User: A loop glycine, with no side chain to shield its backbone, marks this site on the probable nicotinate-nucleotide adenylyltransferase of a Deltaproteobacteria bacterium.

The target is: MKIALFGGSFDPPHIGHMMACYYVLSTMDIDEVWIVPSYRHPFEKESLDYNLRVKMCELSVSLLKDKVRVMRLEEELGARGEQPVYTIDLLKYVKERFPDNRFYFVIGSDILLETEHWKDFDKIEHYAKLIILIRRGVDTAEDYKSVLPDISSSIIRDNIGKNIPINGLVTKEVLGFIEENNLYR

The starting 65-residue minibinder is: MSKEEKIKKANKKIYNSFEKLLKLYKKAVDDSEESKKIIYKMYEIFVENYDIDDDEKKKLKKIIK

In silico complex, binder last:
């Protein structure tokens, strides 16, 4: 199968993430999308708890669950003592564990501006082909103009802290989960 | 196939993809004023950047209502 890996912190996952999964599935020759939330050691508190972010990812793609899976792959690597988990190490791991699958790795165009911080970025294409999604506000080709407003997890977290509504920026299931658990307050 | 027919076919594919995107968004979010503002904004961006006819605009407006 042809699998697109979609990495990120998903803190929280938002409509932009869900729509990116849909875009990849509907416009590219991709069988499934695997959401791979970043793993942090329990002692590191720079992001929301891993299990909460995984749960929100599952809620966020519920309408796409036939073709989108949330995979705890970074947790598997983290349990082996491999922290931080670098993208290249994740890709080596999935290639070894799932040798019959062809992997693609999804990145936003804004991430290309920061690749100098990535371990062995130039070697990624040995393990997976890159899928580059054009993000609004980055210098991009016109053919992939985003129809979504500028959405990011950091804007959502900031809005929650300021009591600004986040309706429509996350799925209704994720919204309910955030509210019921008083997350990001 | 004429050049005009190729262009019309490509525009139809773009419209169909966007229509499905709007329907997915509407199912995914709540029925708040904030969500309605976002779906309307998506519509505005689309019609500003793609040439669609009046019948197609009417269909999209029904979805975003």
């Amino acid at each position: 199968m042809k699998i697109a890996l979609f990495g990120g912190s998903f803190d929280p996952p938002h409509i932009g993430h869900m729509m990116a999964c849909y875009y990849v599935l509907s416009t590219m020759d991709i069988d499934e999308v695997w959401i791979v939330p970043s793993y942090r050691h329990p002692f590191e508190k720079e992001s929301l708890d891993y299990n909460l972010r995984v749960k929100m990812c599952e809620l966020s793609v519920s309408l796409l669950k036939d073709k989108v899976r949330v995979m705890r792959l970074e947790e598997e690597l983290g349990a082996r003592g491999e922290q931080p988990v670098y993208t290249i190490d994740l890709l080596k791991y999935v290639k070894e564990r799932f040798p019959d699958n062809r992997f693609y790795f999804v990145i936003g165009s804004d991430i290309l501006l920061e690749t100098e911080h990535w371990k062995d970025f130039d070697k990624i294409e040995h393990y997976a082909k890159l899928i580059i999604l054009i993000r609004r506000g980055v210098d991009t080709a016109e053919d992939y103009k985003s129809v979504l407003p500028d959405i990011s997890s950091s804007i959502i977290r900031d809005n929650i802290g300021k009591n600004i509504p986040i309706n429509g920026l996350v799925t209704k299931e994720v919204l309910g989960f955030i509210e019921e658990n008083n997350l990001y307050r | 196939m004429s050049k005009e027919e190729k262009i019309k076919k490509a525009n139809k594919k773009i419209y169909n993809s966007f229509e499905k995107l709007l329907k997915l968004y509407k199912k995914a979010v709540d029925d708040s004023e904030e969500s309605k503002k976002i779906i309307y904004k998506m519509y505005e961006i689309f019609v500003e950047n793609y040439d669609i006819d009046d019948d197609e605009k009417k269909k999209l407006k029904k979805i975003i209502k």

How do they meet?

Model: These structures and outcomes are model predictions, so experiments might disagree. That glycine, target G168, hydrogen-bonds through its backbone to binder Y25 and S35. The binder's first helix lies against target I15, M18, M19 and Y22, while its second covers target V147 to P149. Each swap is made on the baseline, the best design so far.

User: Does Y25T enhance affinity over the baseline?

Model: No, predicted affinity is diminished. Binder Y25, in the first helix, rests against target I15, M19 and G168. The shorter threonine keeps only I15 and loses the hydrogen bond. New contacts from binder A28 and M42 apparently do not compensate.

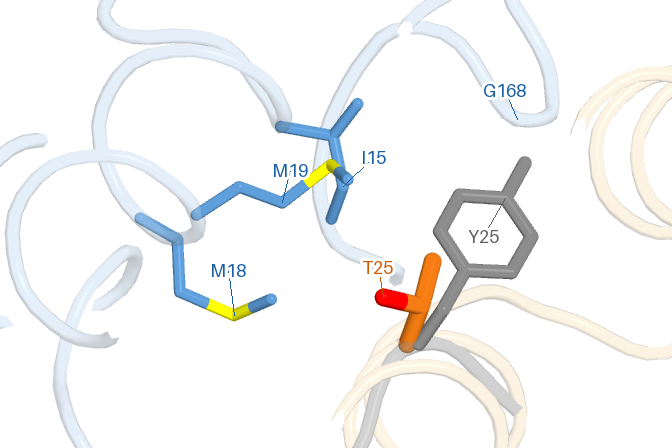
Y25T is shown with the old side chain gray, the new one orange, and target I15, M18, M19 and G168 blue. Only one of the repeated predictions is pictured each time, with dashes for its possible hydrogen bonds; a bond that most other predictions lack is treated as absent in the text.

User: Is M42L neutral for binding?

Model: Yes, it is predicted to be neutral. In the second helix, methionine touches target L148, whereas leucine touches P149, and binder I14 picks up target Y144. One hydrophobic contact seems to replace another. The baseline stays.

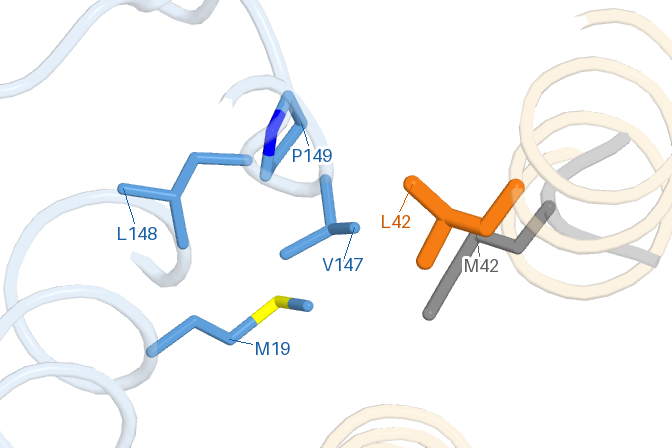
M42L is shown beside target M19, V147, L148 and P149.

User: After I45L, does binding go down?

Model: No, modelled binding stays level. This second-helix isoleucine lies against target R136 and V147, while leucine only grazes L148 and P149. Binder M42 gains target P149, which may offset the lost packing.

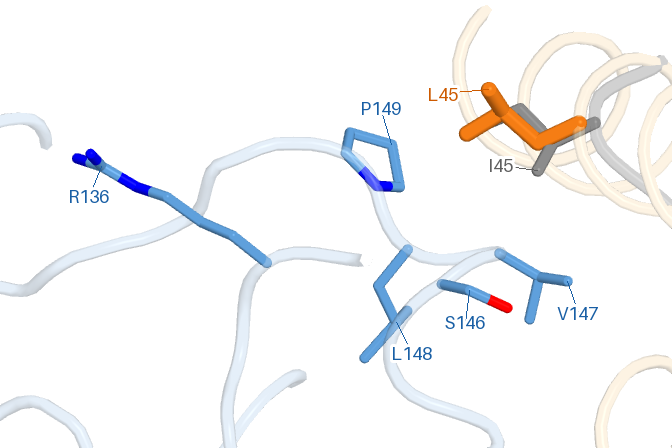
I45L is shown with target R136 and S146 to P149.

User: Is V29S a gain, a loss or neutral?

Model: A predicted loss. From the loop after the first helix, valine nestles against target I15 and G168. Serine merely brushes target G168 and K172. Although binder A28 gains target T171, a small polar side chain probably covers this spot poorly.

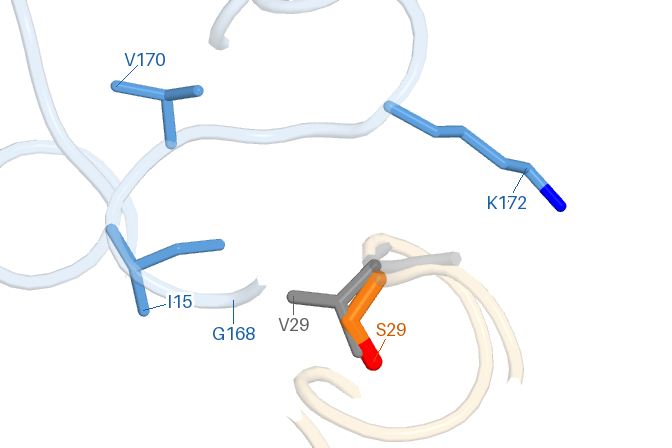
V29S is shown near target I15, G168, V170 and K172.

User: Does Y25F improve on the baseline's affinity?

Model: No, computed affinity falls. Phenylalanine keeps the ring against target I15 and M19, but lacks the hydroxyl and loses both the hydrogen bond and the packing at G168. That suggests the hydroxyl helps anchor the ring in this baseline.

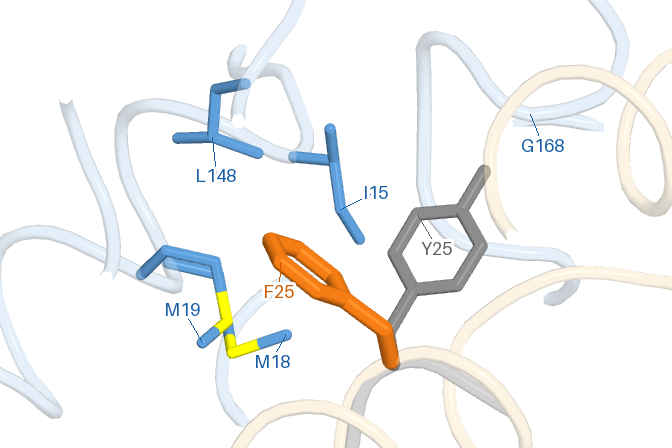
Y25F is shown among target I15, M18, M19, L148 and G168.

User: Is L21I a neutral swap?

Model: Yes, neutral in the predictions. The first-helix leucine contacts target M19 and Y22. Isoleucine, equally large but branched nearer the backbone, keeps both and adds Y23, so an extra contact need not make a better design.

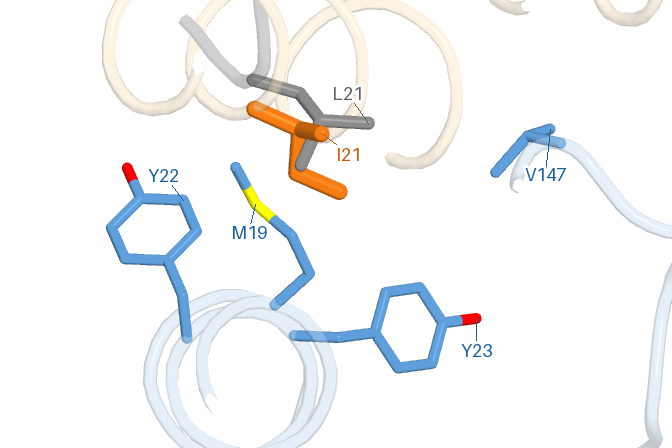
L21I is shown with target M19, Y22, Y23 and V147.

User: Does binding drop with V29E?

Model: Yes, predicted binding drops sharply. Valine sits against target I15 and G168, but the glutamate design cannot be placed reliably, so its contacts are unknown. Burying a charge beside a hydrophobic side chain and the target's backbone is a plausible cost.

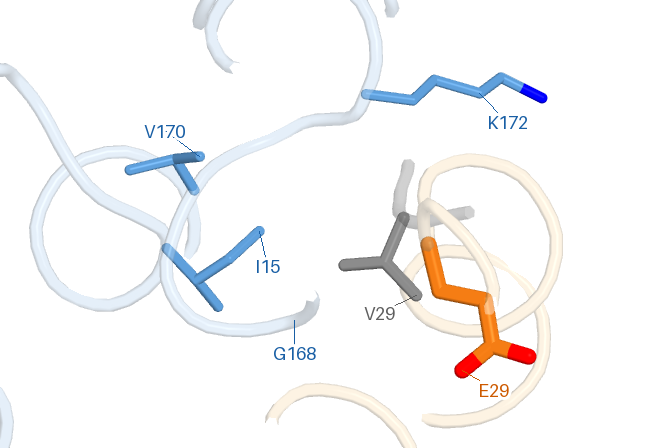
V29E is laid onto the baseline's pose, beside target I15, G168, V170 and K172.

User: How would you label K20F: gain, loss or neutral?

Model: Neutral, as modelled. This first-helix lysine hardly reaches target Y22. Phenylalanine settles against that ring, but the aromatic contact brings no evident advantage.

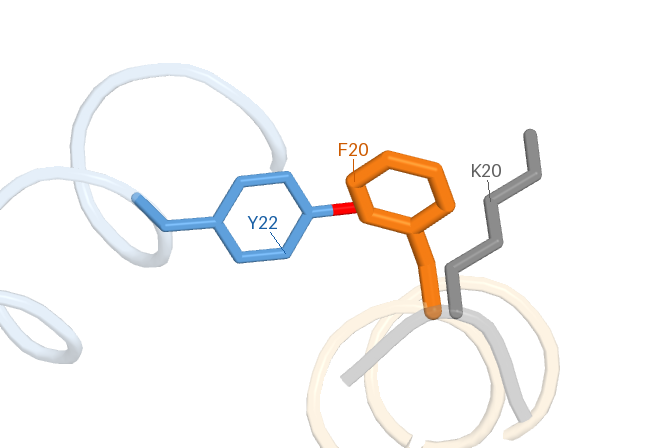
K20F is shown next to target Y22.

User: Does the L24Q design show enhanced affinity?

Model: No, predicted affinity is greatly diminished. Leucine, on the first helix, fills a hydrophobic patch of target M18, Y22, L63 and L64. Glutamine retains only Y22, and binder Y25 loses its packing against target G168. A polar amide likely suits this patch badly.

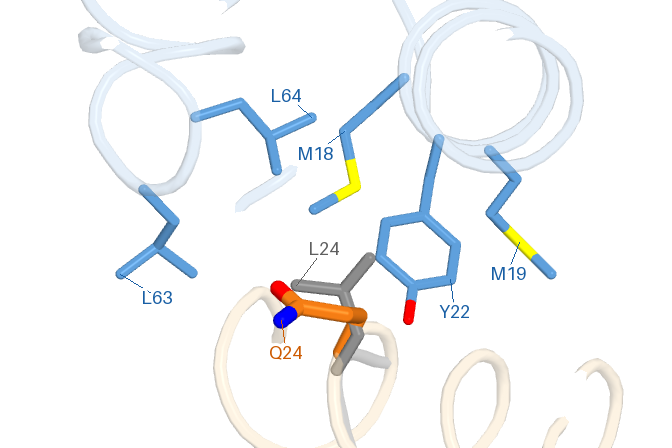
L24Q is shown among target M18, M19, Y22, L63 and L64.

User: Is L21M neutral as far as binding goes?

Model: No, it is predicted to be beneficial. Methionine keeps target M19 and Y22 and adds Y23, while binder K13 gains target T27. Isoleucine also reaches Y23, so the benefit may come from how the longer, flexible chain fits. L21M joins the baseline.

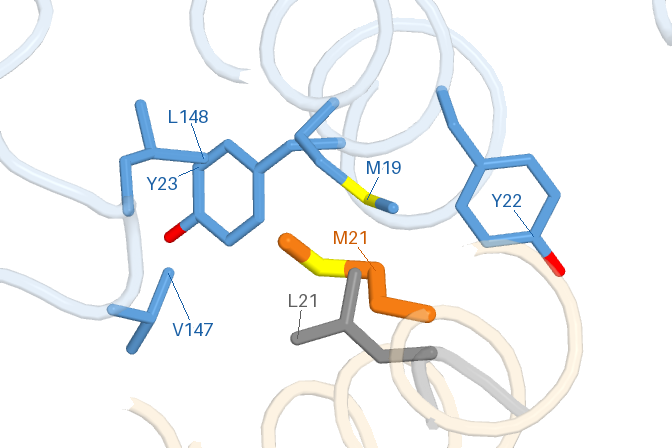
L21M is shown with target M19, Y22, Y23, V147 and L148.

User: After K20G, does binding go down?

Model: No, modelled binding goes up instead. In this baseline, lysine leans on target Y22. Glycine nearly gives up that contact, while binder A28 gains target M18. Glycine usually destabilizes helices, but removing the side chain might let this one seat better. The baseline now carries L21M+K20G.

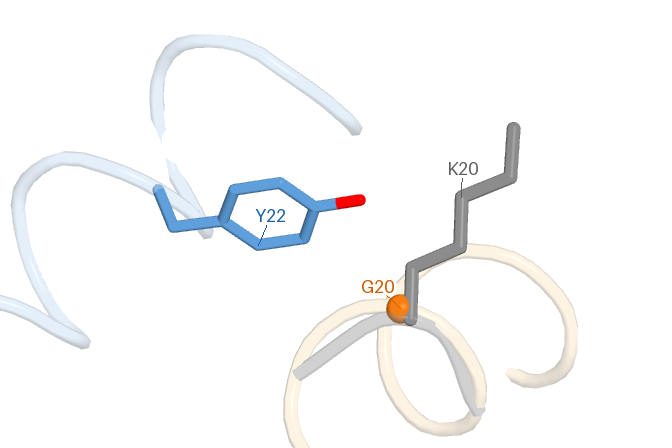
K20G is shown beside target Y22.

User: Gain, loss or neutral for S17V?

Model: Neutral, by prediction. The first-helix serine hydrogen-bonds to target S26. Valine has no hydroxyl and rests against target T27 instead, apparently an even trade. Serine stays.

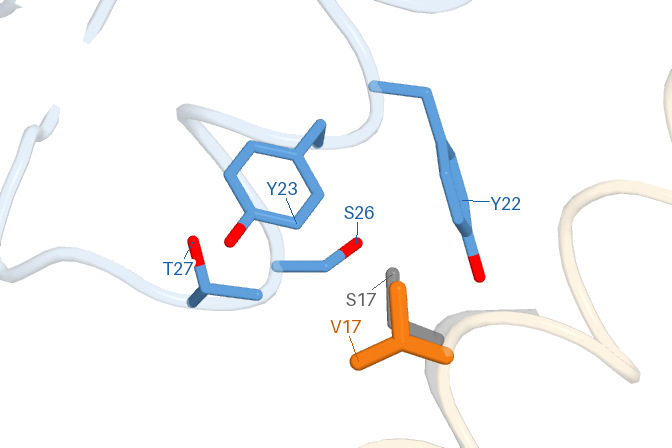
S17V is shown near target Y22, Y23, S26 and T27.

User: Does I38V enhance affinity?

Model: No, expected affinity is comparable. Isoleucine in the second helix covers target G168 and L169. Valine, one carbon smaller, only skims them and P149, so looser packing seems tolerable here.

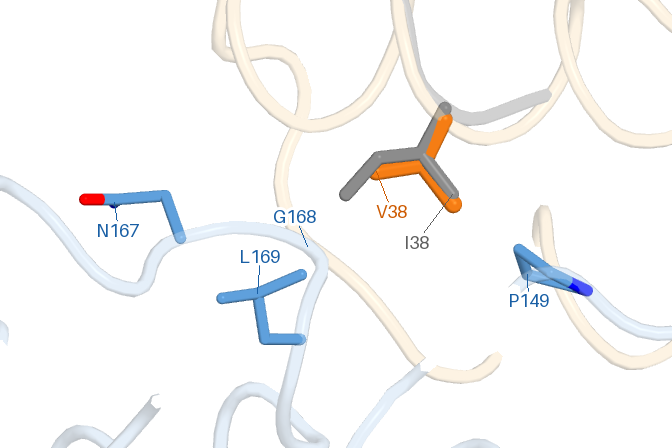
I38V is shown with target P149, N167, G168 and L169.

User: Is M21V a neutral change?

Model: No, it is predicted to be detrimental. Binder M21 now spans target M19, Y22, Y23, V147 and L148, and valine loses Y23 and V147. Target M19 also loses binder L24 and gains binder M42. Valine is probably too short to bridge the target's helix and loop as fully.

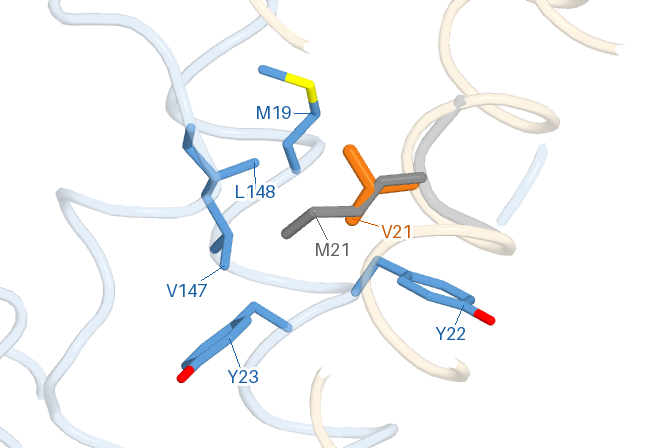
M21V is shown among target M19, Y22, Y23, V147 and L148.

User: With Y25T on the present baseline, does binding fall?

Model: No, computed binding stays level. Threonine loses the hydrogen bond to target G168 and only grazes I15, M18 and M19. Binder K27, A28 and M42 gain target L63, T171 and M19 respectively, while binder L24 loses M19. The same swap sets the starting design back, so L21M+K20G may reduce reliance on the tyrosine. The baseline keeps Y25.

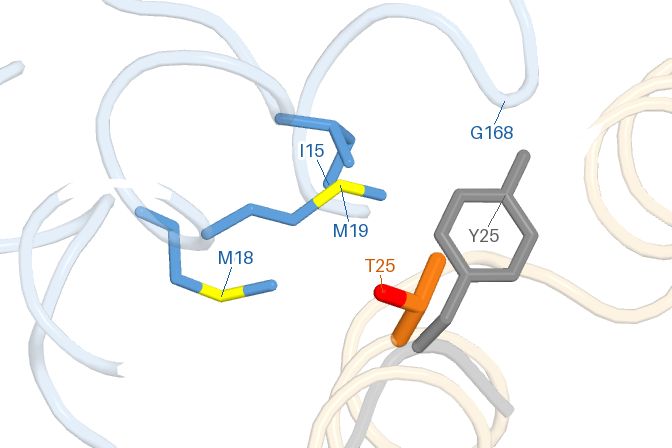
Y25T is shown beside target I15, M18, M19 and G168.

User: Which label fits I63V: gain, loss or neutral?

Model: Predicted neutral. Neither side chain makes lasting contact with the target from this third-helix position. Binder I45 loses target R136, with no evident cost.

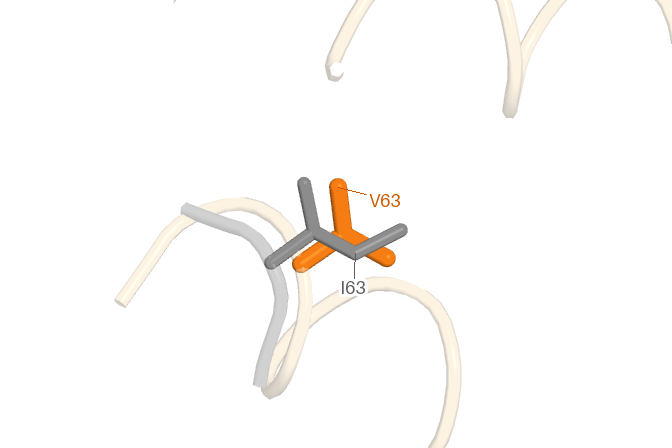
I63V is shown with no target residue close enough to draw.

User: Does D53T raise affinity over the baseline?

Model: No, modelled affinity is comparable. This binder loop position has no stable target contact as aspartate or threonine. Binder I14 gains target Y23 and binder F18 loses target V147, shifts that local contacts do not explain.

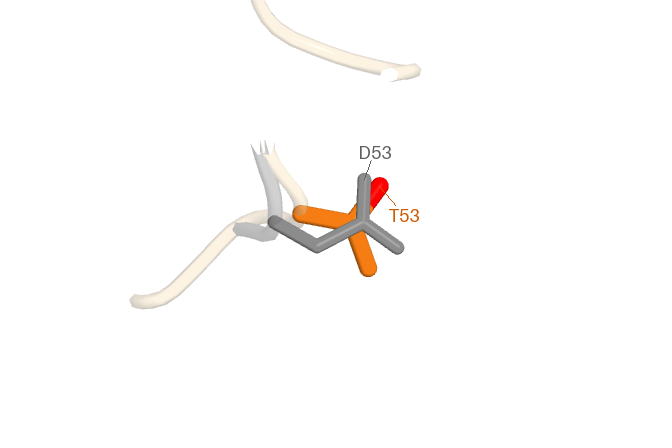
D53T is shown with no target residue within drawing range.

User: Is E34K neutral for binding?

Model: Yes, it is expected to be neutral. The second-helix glutamate lies against target P165 and N167. Lysine hydrogen-bonds to the P165 backbone and touches target L169, while binder S32 loses target N167. Either charge seems acceptable.

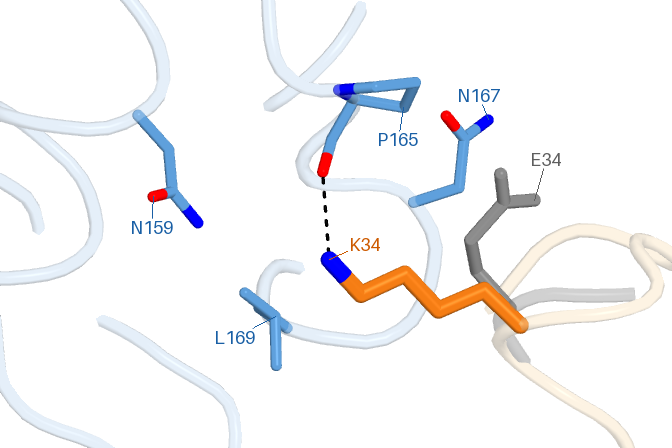
E34K is shown near target N159, P165, N167 and L169.

User: Which design is best overall?

Model: L21M+K20G, which has a confidently modelled interface and is predicted to bind better than the start.

Its sequence is: MSKEEKIKKANKKIYNSFEGMLKLYKKAVDDSEESKKIIYKMYEIFVENYDIDDDEKKKLKKIIK

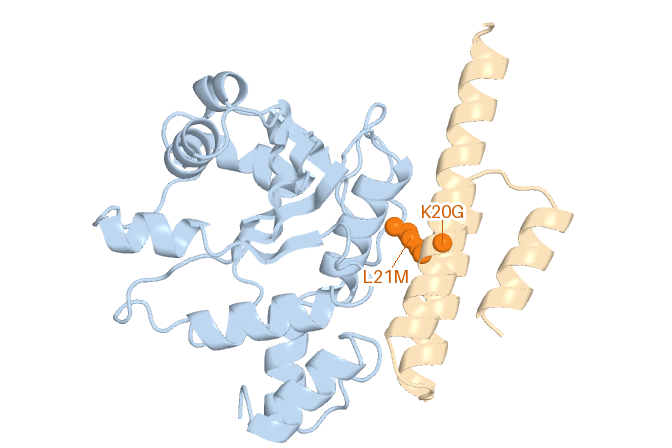
The whole complex is shown with the target pale blue, the binder pale orange, and the L21M+K20G positions as orange spheres.

User: What does this target want from a binder?

Model: The predictions favor hydrophobic side chains along the first helix and the following loop. They favor leucine at binder position 24, against target M18, M19, Y22, L63 and L64, and valine at 29, against target I15 and G168. At 21 they prefer a long, flexible methionine, linking target M19, Y22 and Y23 to V147 and L148, with glycine beside it at 20.

Polar contacts surround this core: binder Y25 and S35 bond to the backbone of target G168, and the backbones of binder K27 and A28 bond to target K172. Tyrosine is the safest choice at 25, though threonine is comparable once M21 and G20 are present. Binder positions 17, 34, 38, 42, 45, 53 and 63 tolerate the swaps tried, without benefit.

The predictions argue against shortening position 21 to valine or putting serine at 29, and most strongly against glutamine at 24 or glutamate at 29.